User: The target is the DUF2059 domain-containing protein from Acinetobacter gerneri: MHFYKKMMALLGSTLIGVNVWATPVNSSTAEKYFIYQDLNNKIQLKKVDPKNFQDYAVGKVEKKSQGLVVSEDSRTKATAEIRDLYRDFVLSKLTAIQTNTIDIYKQEFLKQQTEETVKSQLDFYQTPAGKSVLSKQLKKQEFMQNLSKEIPVLISQQDDFQNQLKNALANGAYQ

The starting binder: MLKEVEKKYKEFEKDPKKYSEEEIKEILLEFSDAAFDTKDFDDQLKLIEIVWSVLANLILKILDNN

This is the structural model for those sequences.
Amino acid sequence: MHFYKKMMALLGSTLIGVNVWATPVNSSTAEKYFIYQDLNNKIQLKKVDPKNFQDYAVGKVEKKSQGLVVSEDSRTKATAEIRDLYRDFVLSKLTAIQTNTIDIYKQEFLKQQTEETVKSQLDFYQTPAGKSVLSKQLKKQEFMQNLSKEIPVLISQQDDFQNQLKNALANGAYQ
Amino acid sequence: MLKEVEKKYKEFEKDPKKYSEEEIKEILLEFSDAAFDTKDFDDQLKLIEIVWSVLANLILKILDNN
């Protein structure tokens, strides 16, 4: 509870006035602008250590195997299946958070812009000087500020994972 | 900020499973604050990557506690 409130407080400190009399950004103009931003290629998810998925899978199999006679082959197969369930769920949720954070950033950026201001920026960023400045203007802080909205959603979306985990543990050798 | 976070992260990643859900949340908040406070763009990118790794471990811990 306090963790999520602190993250939301950090996000809520930004209030930007919008000129409601100016022309909103056209969708085709926005599309061209975000091609130059290349935001999807600047966030990397590959730093998650695969050992973590293995360690949690081993723990689950050990707990389920208590008091049972379980073959080495059954332990190995269950561990690999559960490791893959952990990996797939975690990476899927991290990818979804990244995508939603980028979309929120795009939406908030466009609210602060007009068709005229984005066209001017787009013209500048097509020059060599503009391309150099663009790479330095990426603001990672906005991605971090949106993170706290996604964590509660992750907690609520685990039912399919828990059912798959239960099925993986319920193989014939453990029953 | 980066060097200090990297030192703490190295200790955390030796055995992330030993930390409670609450401890991982506190680590995540601390490292996120450092990322928000960092002015150097290259350092901020590295801090974001560390935050994602800690977040992955939080998700794992939450799944394991259920």

Model: All structures and binding effects here are model predictions, so experiments might show otherwise.

User: Characterise the predicted effect of L45M, A56M and I59V on binding. Binder Leu45 grazes target Lys42, Ala56 meets Val48, and Ile59 contacts Phe89, Val90, Leu94 and Leu154.

Model: Predicted binding suffers greatly. Met45 reaches target Leu39 and Met56 meets Phe53, Val90 and Leu94, but Val59 keeps only Val90. Shortening it probably underfills a hydrophobic patch.

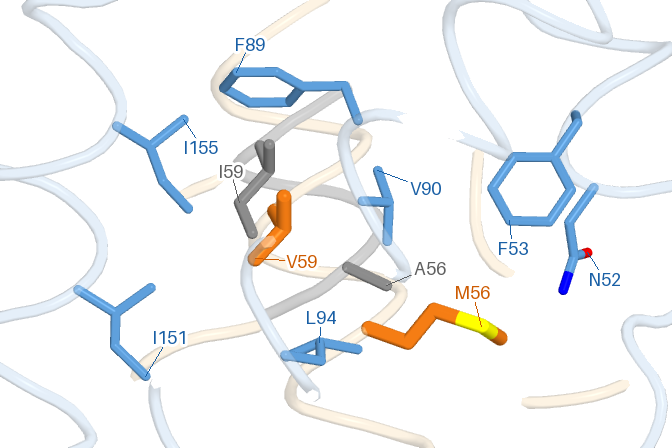
I59V and A56M near target Phe53, Val90 and Leu94, with old side chains gray, new ones orange and target residues blue. The close-ups each come from a single predicted structure, whose polar contacts are dashed; the description keeps to bonds found in a majority of the models.

User: After K14F, A35G and L63P, is it predicted to bind more or less avidly? Binder Lys14 skims target Lys51, Ala35 has no stable partner, and Leu63 contacts Tyr86, Phe89 and Phe161.

Model: Far less avidly, the prediction suggests: no reliable complex forms. Proline and glycine both destabilise helices, which may explain it.

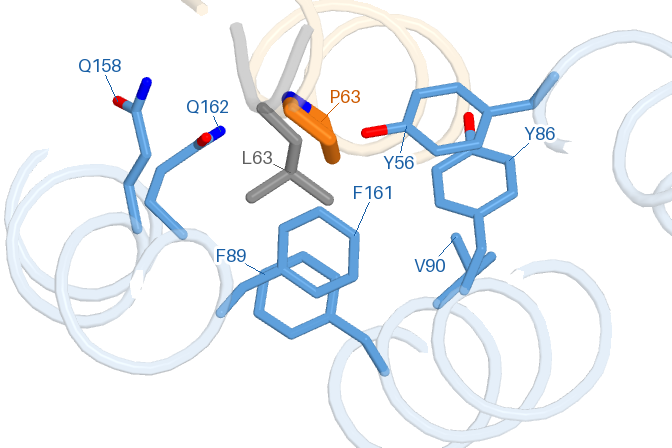
L63P beside target Tyr86, Phe89 and Phe161.

User: Determine whether predicted binding rises after F41Y, N57E, K61I and D64I. Binder Phe41 brushes target Leu138, Asn57 hydrogen-bonds to Asn52, Lys61 grazes Tyr56, and Asp64 pairs with Lys60.

Model: No, predicted binding falls. Both isoleucines rest on target Tyr56, but the hydrogen bond and salt bridge disappear. Losing the charge pair is a plausible cost.

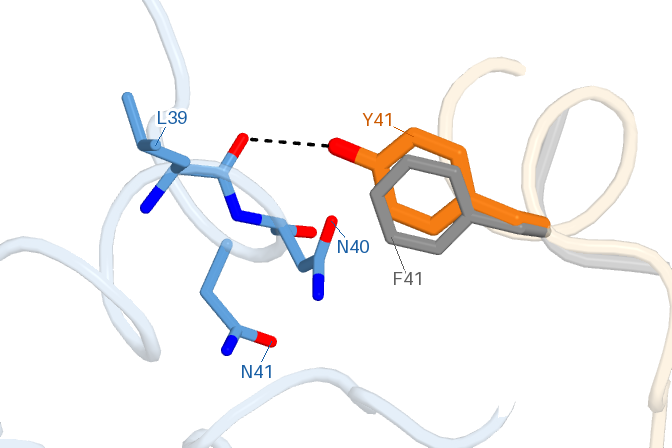
F41Y with target Leu39, Asn40 and Asn41.

User: Is the Q44W, E49A variant predicted to bind more tightly or loosely than the running best? Binder Gln44 lightly touches target Lys140 and Gln141, and Glu49 skims target Gln44.

Model: Neither; it is expected to bind about as well. Trp44 finds target Leu138, perhaps too little burial to matter. The starting binder remains the running best.

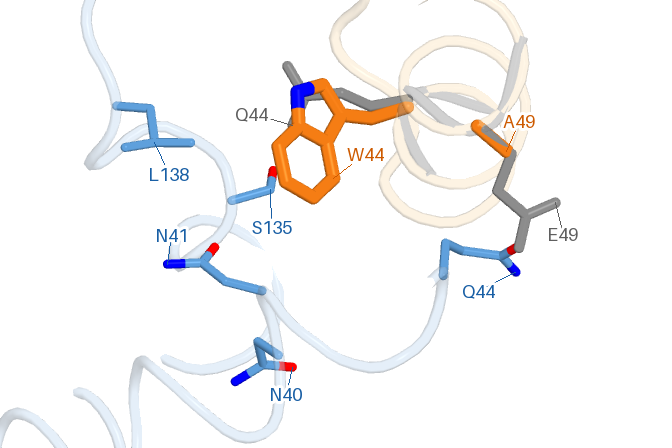
Q44W and E49A near target Gln44 and Leu138.

User: If the binder carried P16G, L28F, A35D and I48K, would predicted binding get stronger? Its Ile48 lies against target Met144, Pro16 and Leu28 make glancing contacts, and Ala35 makes no lasting one.

Model: No, it would be expected to weaken. The binder shifts, with its Phe28 on target Phe143, Met144 and Leu147, and its Lys48 bonding to Ser135's backbone. The new charges may suit this partly hydrophobic region poorly.

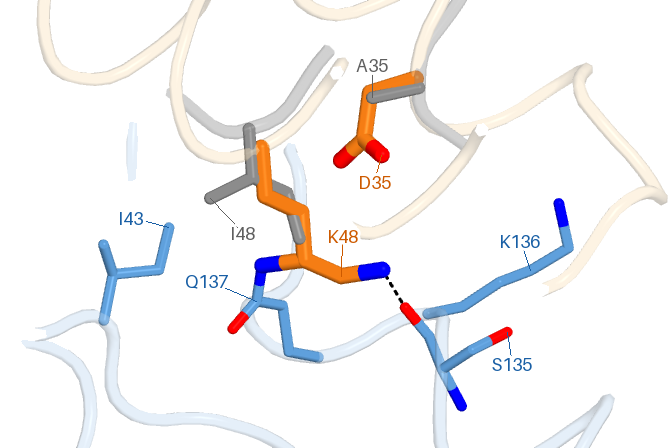
I48K and A35D near target Ile43, Ser135 and Lys136.

User: Characterise the effect of P16N, K17F, S32M and L60R. Binder Pro16 and Ser32 hardly reach the target, Lys17 meets its Asp55 and Tyr56, and Leu60 sits among Phe53, Tyr56, Tyr86 and Val90.

Model: Modelled binding suffers severely, with no dependable placement of the binder. Forcing arginine's charge into that aromatic pocket is the likeliest cause.

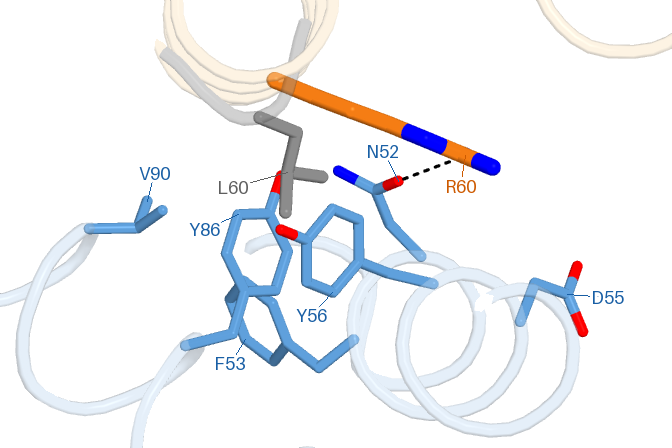
L60R among target Phe53, Tyr56, Tyr86 and Val90.

User: After K17Q, F36Y, F41Y and I48M, is modelled binding more or less avid? Binder Lys17 meets target Asp55 and Tyr56, Phe36 contacts Leu10, Gln141 and Met144, Phe41 brushes Leu138, and Ile48 touches Met144.

Model: More avid, by prediction, making this the running best. Gln17 keeps target Tyr56, Tyr36 moves to Lys139, Lys140 and Phe143, Tyr41 meets Gln137, and Met48 meets Ile43. Tyrosines may suit this fairly polar edge, though no mutation is isolated.

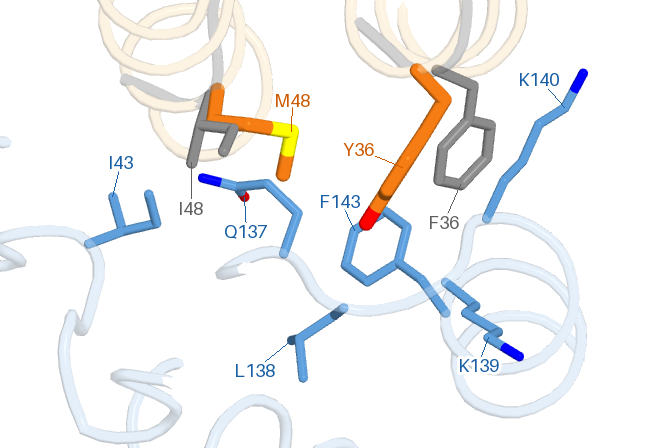
F36Y and I48M near target Ile43, Lys140 and Phe143.

User: Determine whether computed binding rises after S32M, Y36S and Q44W. Binder Ser32 skims target Phe143 and Met144, Tyr36 contacts Lys139, Lys140 and Phe143, and Gln44 grazes Lys136 and Gln137.

Model: Yes, predicted binding rises, and all three carry forward. The binder repositions: Met32 covers target Met144, Leu147 and Ile151, Trp44 contacts Leu138, Lys140, Phe143 and Met144, and Ser36's backbone hydrogen-bonds to Gln141. Q44W brought no net gain in the earlier variant, so shrinking residue 36 may give it room.

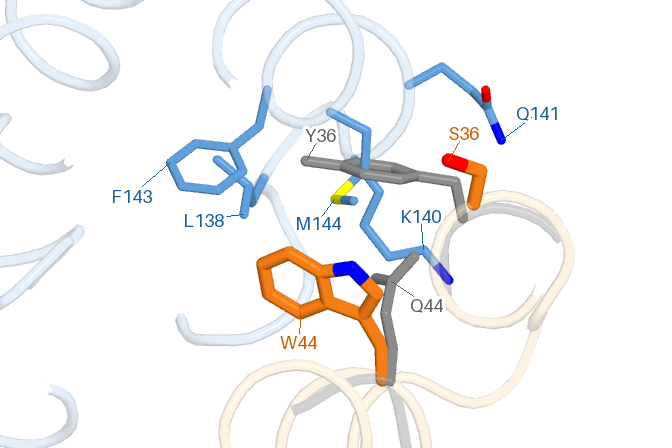
Q44W and Y36S beside target Leu138, Gln141 and Phe143.

User: Is the W52M, I59V, L60S, L63I variant expected to bind more tightly or loosely? Binder Trp52 contacts target Leu94, Ile97 and Leu147, while Ile59, Leu60 and Leu63 span the patch around Tyr86, Phe89 and Val90.

Model: More loosely, in the model. Met52 meets target Leu45 and Leu94, and Ile63 preserves its contacts, but Val59 loses Lys93 and Leu94, and Ser60 keeps only Tyr56. An emptier hydrophobic patch probably explains it.

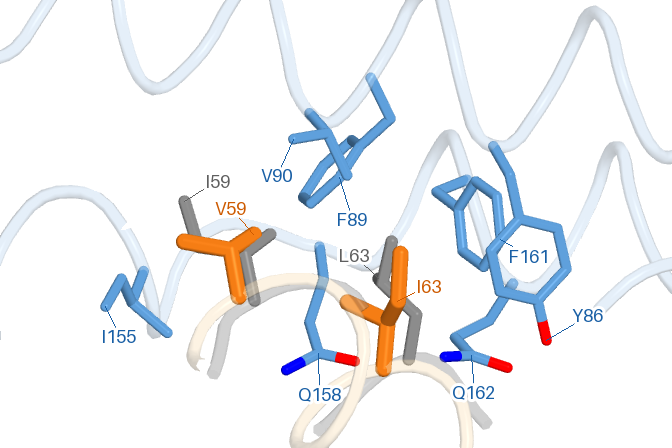
L63I and I59V against target Tyr86, Phe89 and Val90.

User: If it carried E49D and W52A, would modelled binding get stronger? Binder Glu49 has no stable partner, and Trp52 contacts target Leu94, Ile97, Gln98 and Leu147.

Model: Yes, it is predicted to strengthen, giving a new running best. Asp49 remains unpartnered and Ala52 touches only target Leu45. Elsewhere, binder Ser36 adds a hydrogen bond to target Gln141, and binder Asp64 a salt bridge to target Lys63. Removing bulk may let the helix settle, though the mutations are not separated.

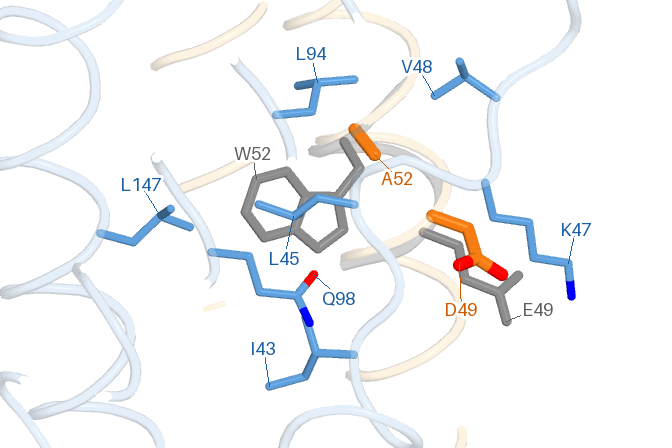
W52A and E49D near target Leu45, Leu94 and Leu147.

User: Characterise the effect of Q17K, D40Y and L60W. Binder Gln17 hydrogen-bonds to target Asp55's backbone, Asp40 grazes Lys140, and Leu60 occupies the pocket at Phe53 and Tyr86.

Model: Predicted binding suffers heavily, and no convincing complex emerges. Tryptophan may be too large here. With arginine and serine also in losing variants, the pocket seems to prefer leucine's size and hydrophobicity.

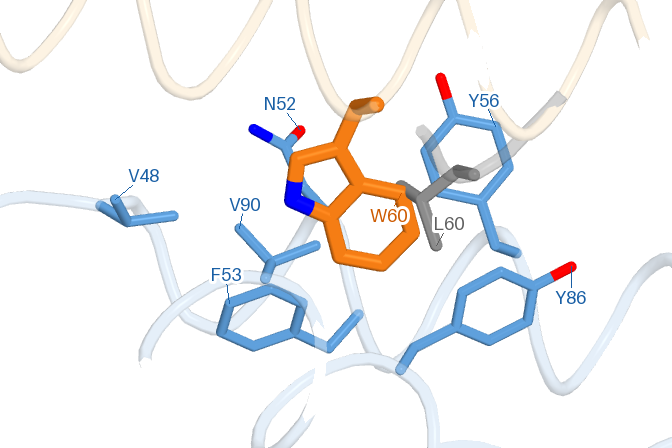
L60W among target Phe53, Tyr56 and Tyr86.

User: After M32Y, A35R, Y41T and I59F, is predicted binding more or less avid? Binder Met32 covers target Met144 and Leu147, Ala35 skims Met144, Tyr41 meets Ser135, and Ile59 contacts Phe89, Val90, Leu94 and Ile155.

Model: Much less avid, as computed. The binder shifts, its residues 32, 35 and 41 disengage, and Phe59 slides toward target Lys93 and Ile97. Rigid rings may fit poorly where methionine and isoleucine sat.

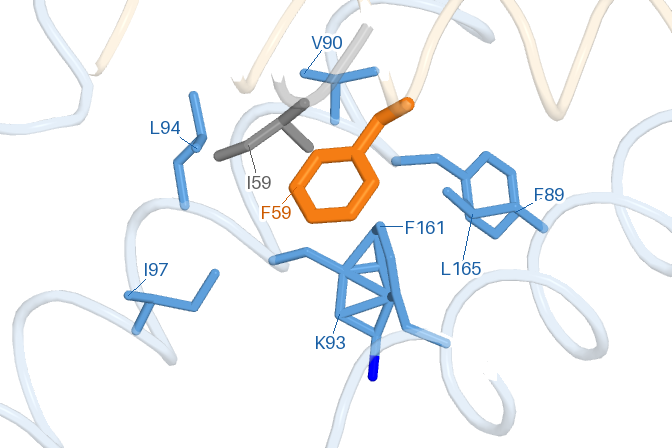
I59F near target Val90, Lys93, Leu94 and Ile97.

User: Determine whether modelled binding rises after K39Q, L55Y, N57H and K61L. Binder Lys39's backbone bonds to target Lys140, Leu55 contacts Leu94 and Ile151, and Asn57 and Lys61 brush Tyr56.

Model: No, predicted binding falls sharply. His57 hydrogen-bonds to target Asn52 and Tyr55 reaches Ile97 and Leu147, but the binder moves, losing Lys39's bond and Ser36's bonds to target Gln141. Tyrosine's bulk may displace the helix.

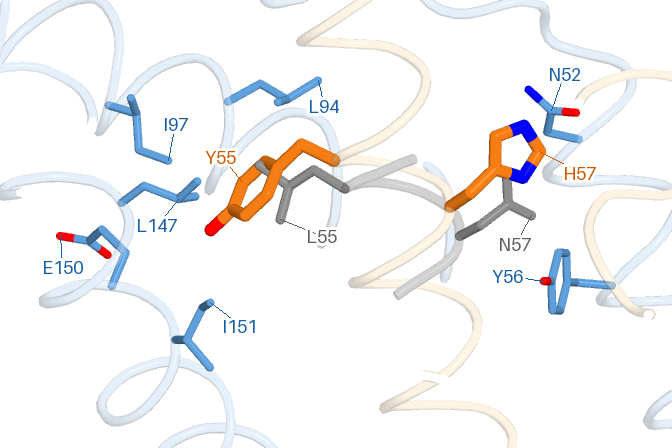
L55Y and N57H near target Asn52, Leu94 and Leu147.

User: Is the A35L, K39R, I62F variant predicted to bind more tightly or loosely? Binder Ala35 skims target Met144, Lys39's backbone bonds to Lys140, and Ile62 rests on Ile155.

Model: More loosely, the model indicates. Leu35 settles against target Met144 and Phe62 adds Ser156 and Gln158, yet binder residues 36 and 39 lose their hydrogen bonds. The added packing apparently fails to compensate.

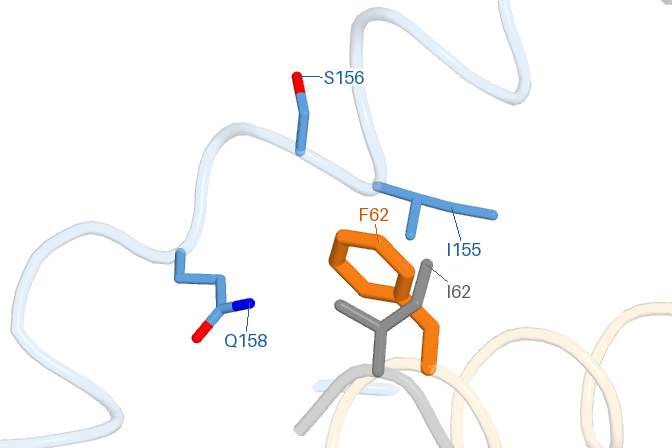
I62F beside target Ile155, Ser156 and Gln158.

User: If it carried S36T, T38W, W44V and N66H, would computed binding get stronger? Binder Ser36, Thr38 and Asn66 hydrogen-bond to target Gln141, Lys140 and Gln158 respectively, and Trp44 nestles among Ile43, Leu138, Phe143 and Met144.

Model: No, it would be expected to weaken greatly. Trp38 gains target Leu138, but Val44 loses contact, and Thr36 and His66 lack the old hydrogen bonds. Valine is probably too short to replace the ring.

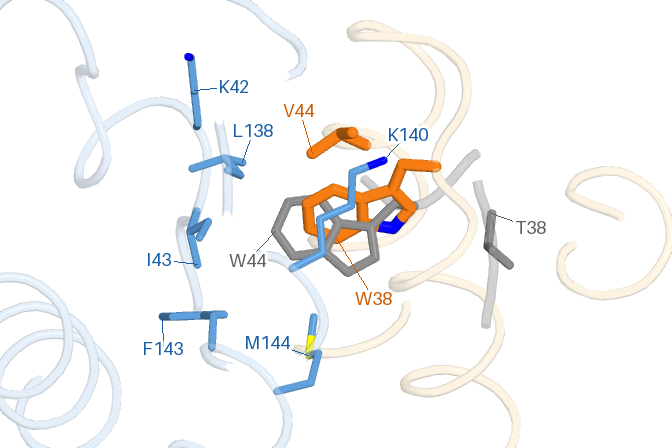
W44V and T38W near target Leu138, Lys140 and Phe143.

User: Characterise the effect of Y41H, S53Y and I59Y. Binder Tyr41 meets target Ser135, Ser53 grazes Val48, and Ile59 contacts Phe89, Val90, Leu94 and Ile155.

Model: Predicted binding suffers. His41 hydrogen-bonds to target Lys140, Tyr53 to Asn52, and Tyr59 to the backbone of Leu154 and Gln157. However, Tyr59 leaves target Leu94, and binder Ser36 and Thr38 lose their bonds, possibly outweighing those gains.

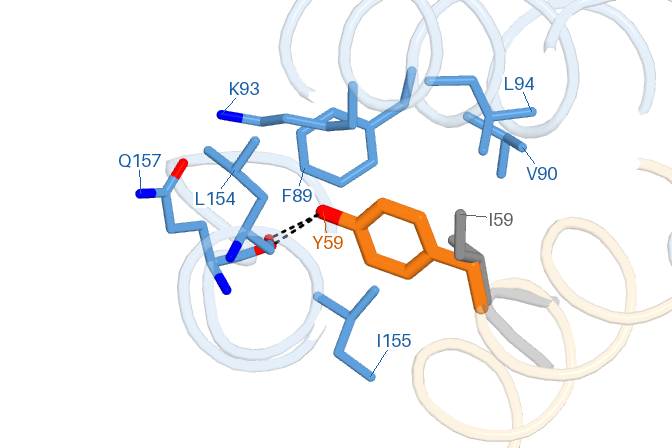
I59Y near target Phe89, Leu94, Leu154 and Gln157.

User: Which design is best overall?

Model: The variant that added E49D and W52A, predicted to bind far better than the start. It also retains K17Q, S32M, F36S, F41Y, Q44W and I48M: MLKEVEKKYKEFEKDPQKYSEEEIKEILLEFMDAASDTKDYDDWLKLMDIVASVLANLILKILDNN

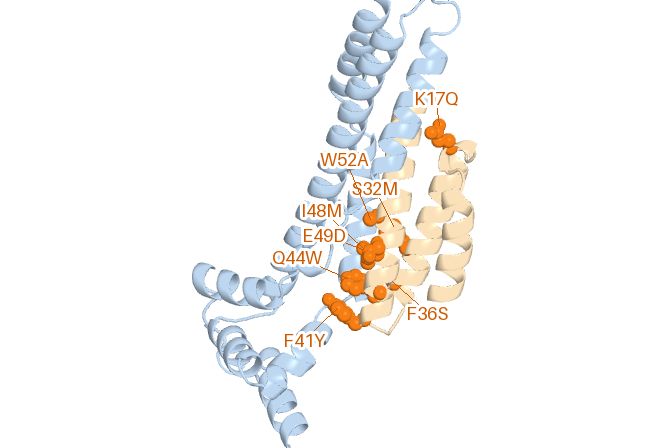
The final complex, with the target pale blue, the binder pale orange and side chains differing from the start as orange spheres.

User: What does this target want from a binder?

Model: The predictions favor medium aliphatic side chains at binder positions 55, 59, 60 and 63, against target Phe53, Tyr86, Phe89, Val90 and Leu94, with small alanines at 52 and 56. On the patch around target Phe143, Met144 and Leu147, they favor methionines at 32 and 48 and tryptophan at 44.

Favored polar anchors are binder Ser36 with target Gln141, the backbone of 38 and 39 with target Lys140, and binder Asp64 with target Lys60 and Lys63.

Since mutations came in groups, individual roles are inferred. The predictions argue against rings at 55, 59 or 60, shrinking 59 or 60, charge at 60, proline at 63, and extra bulk that costs those anchors.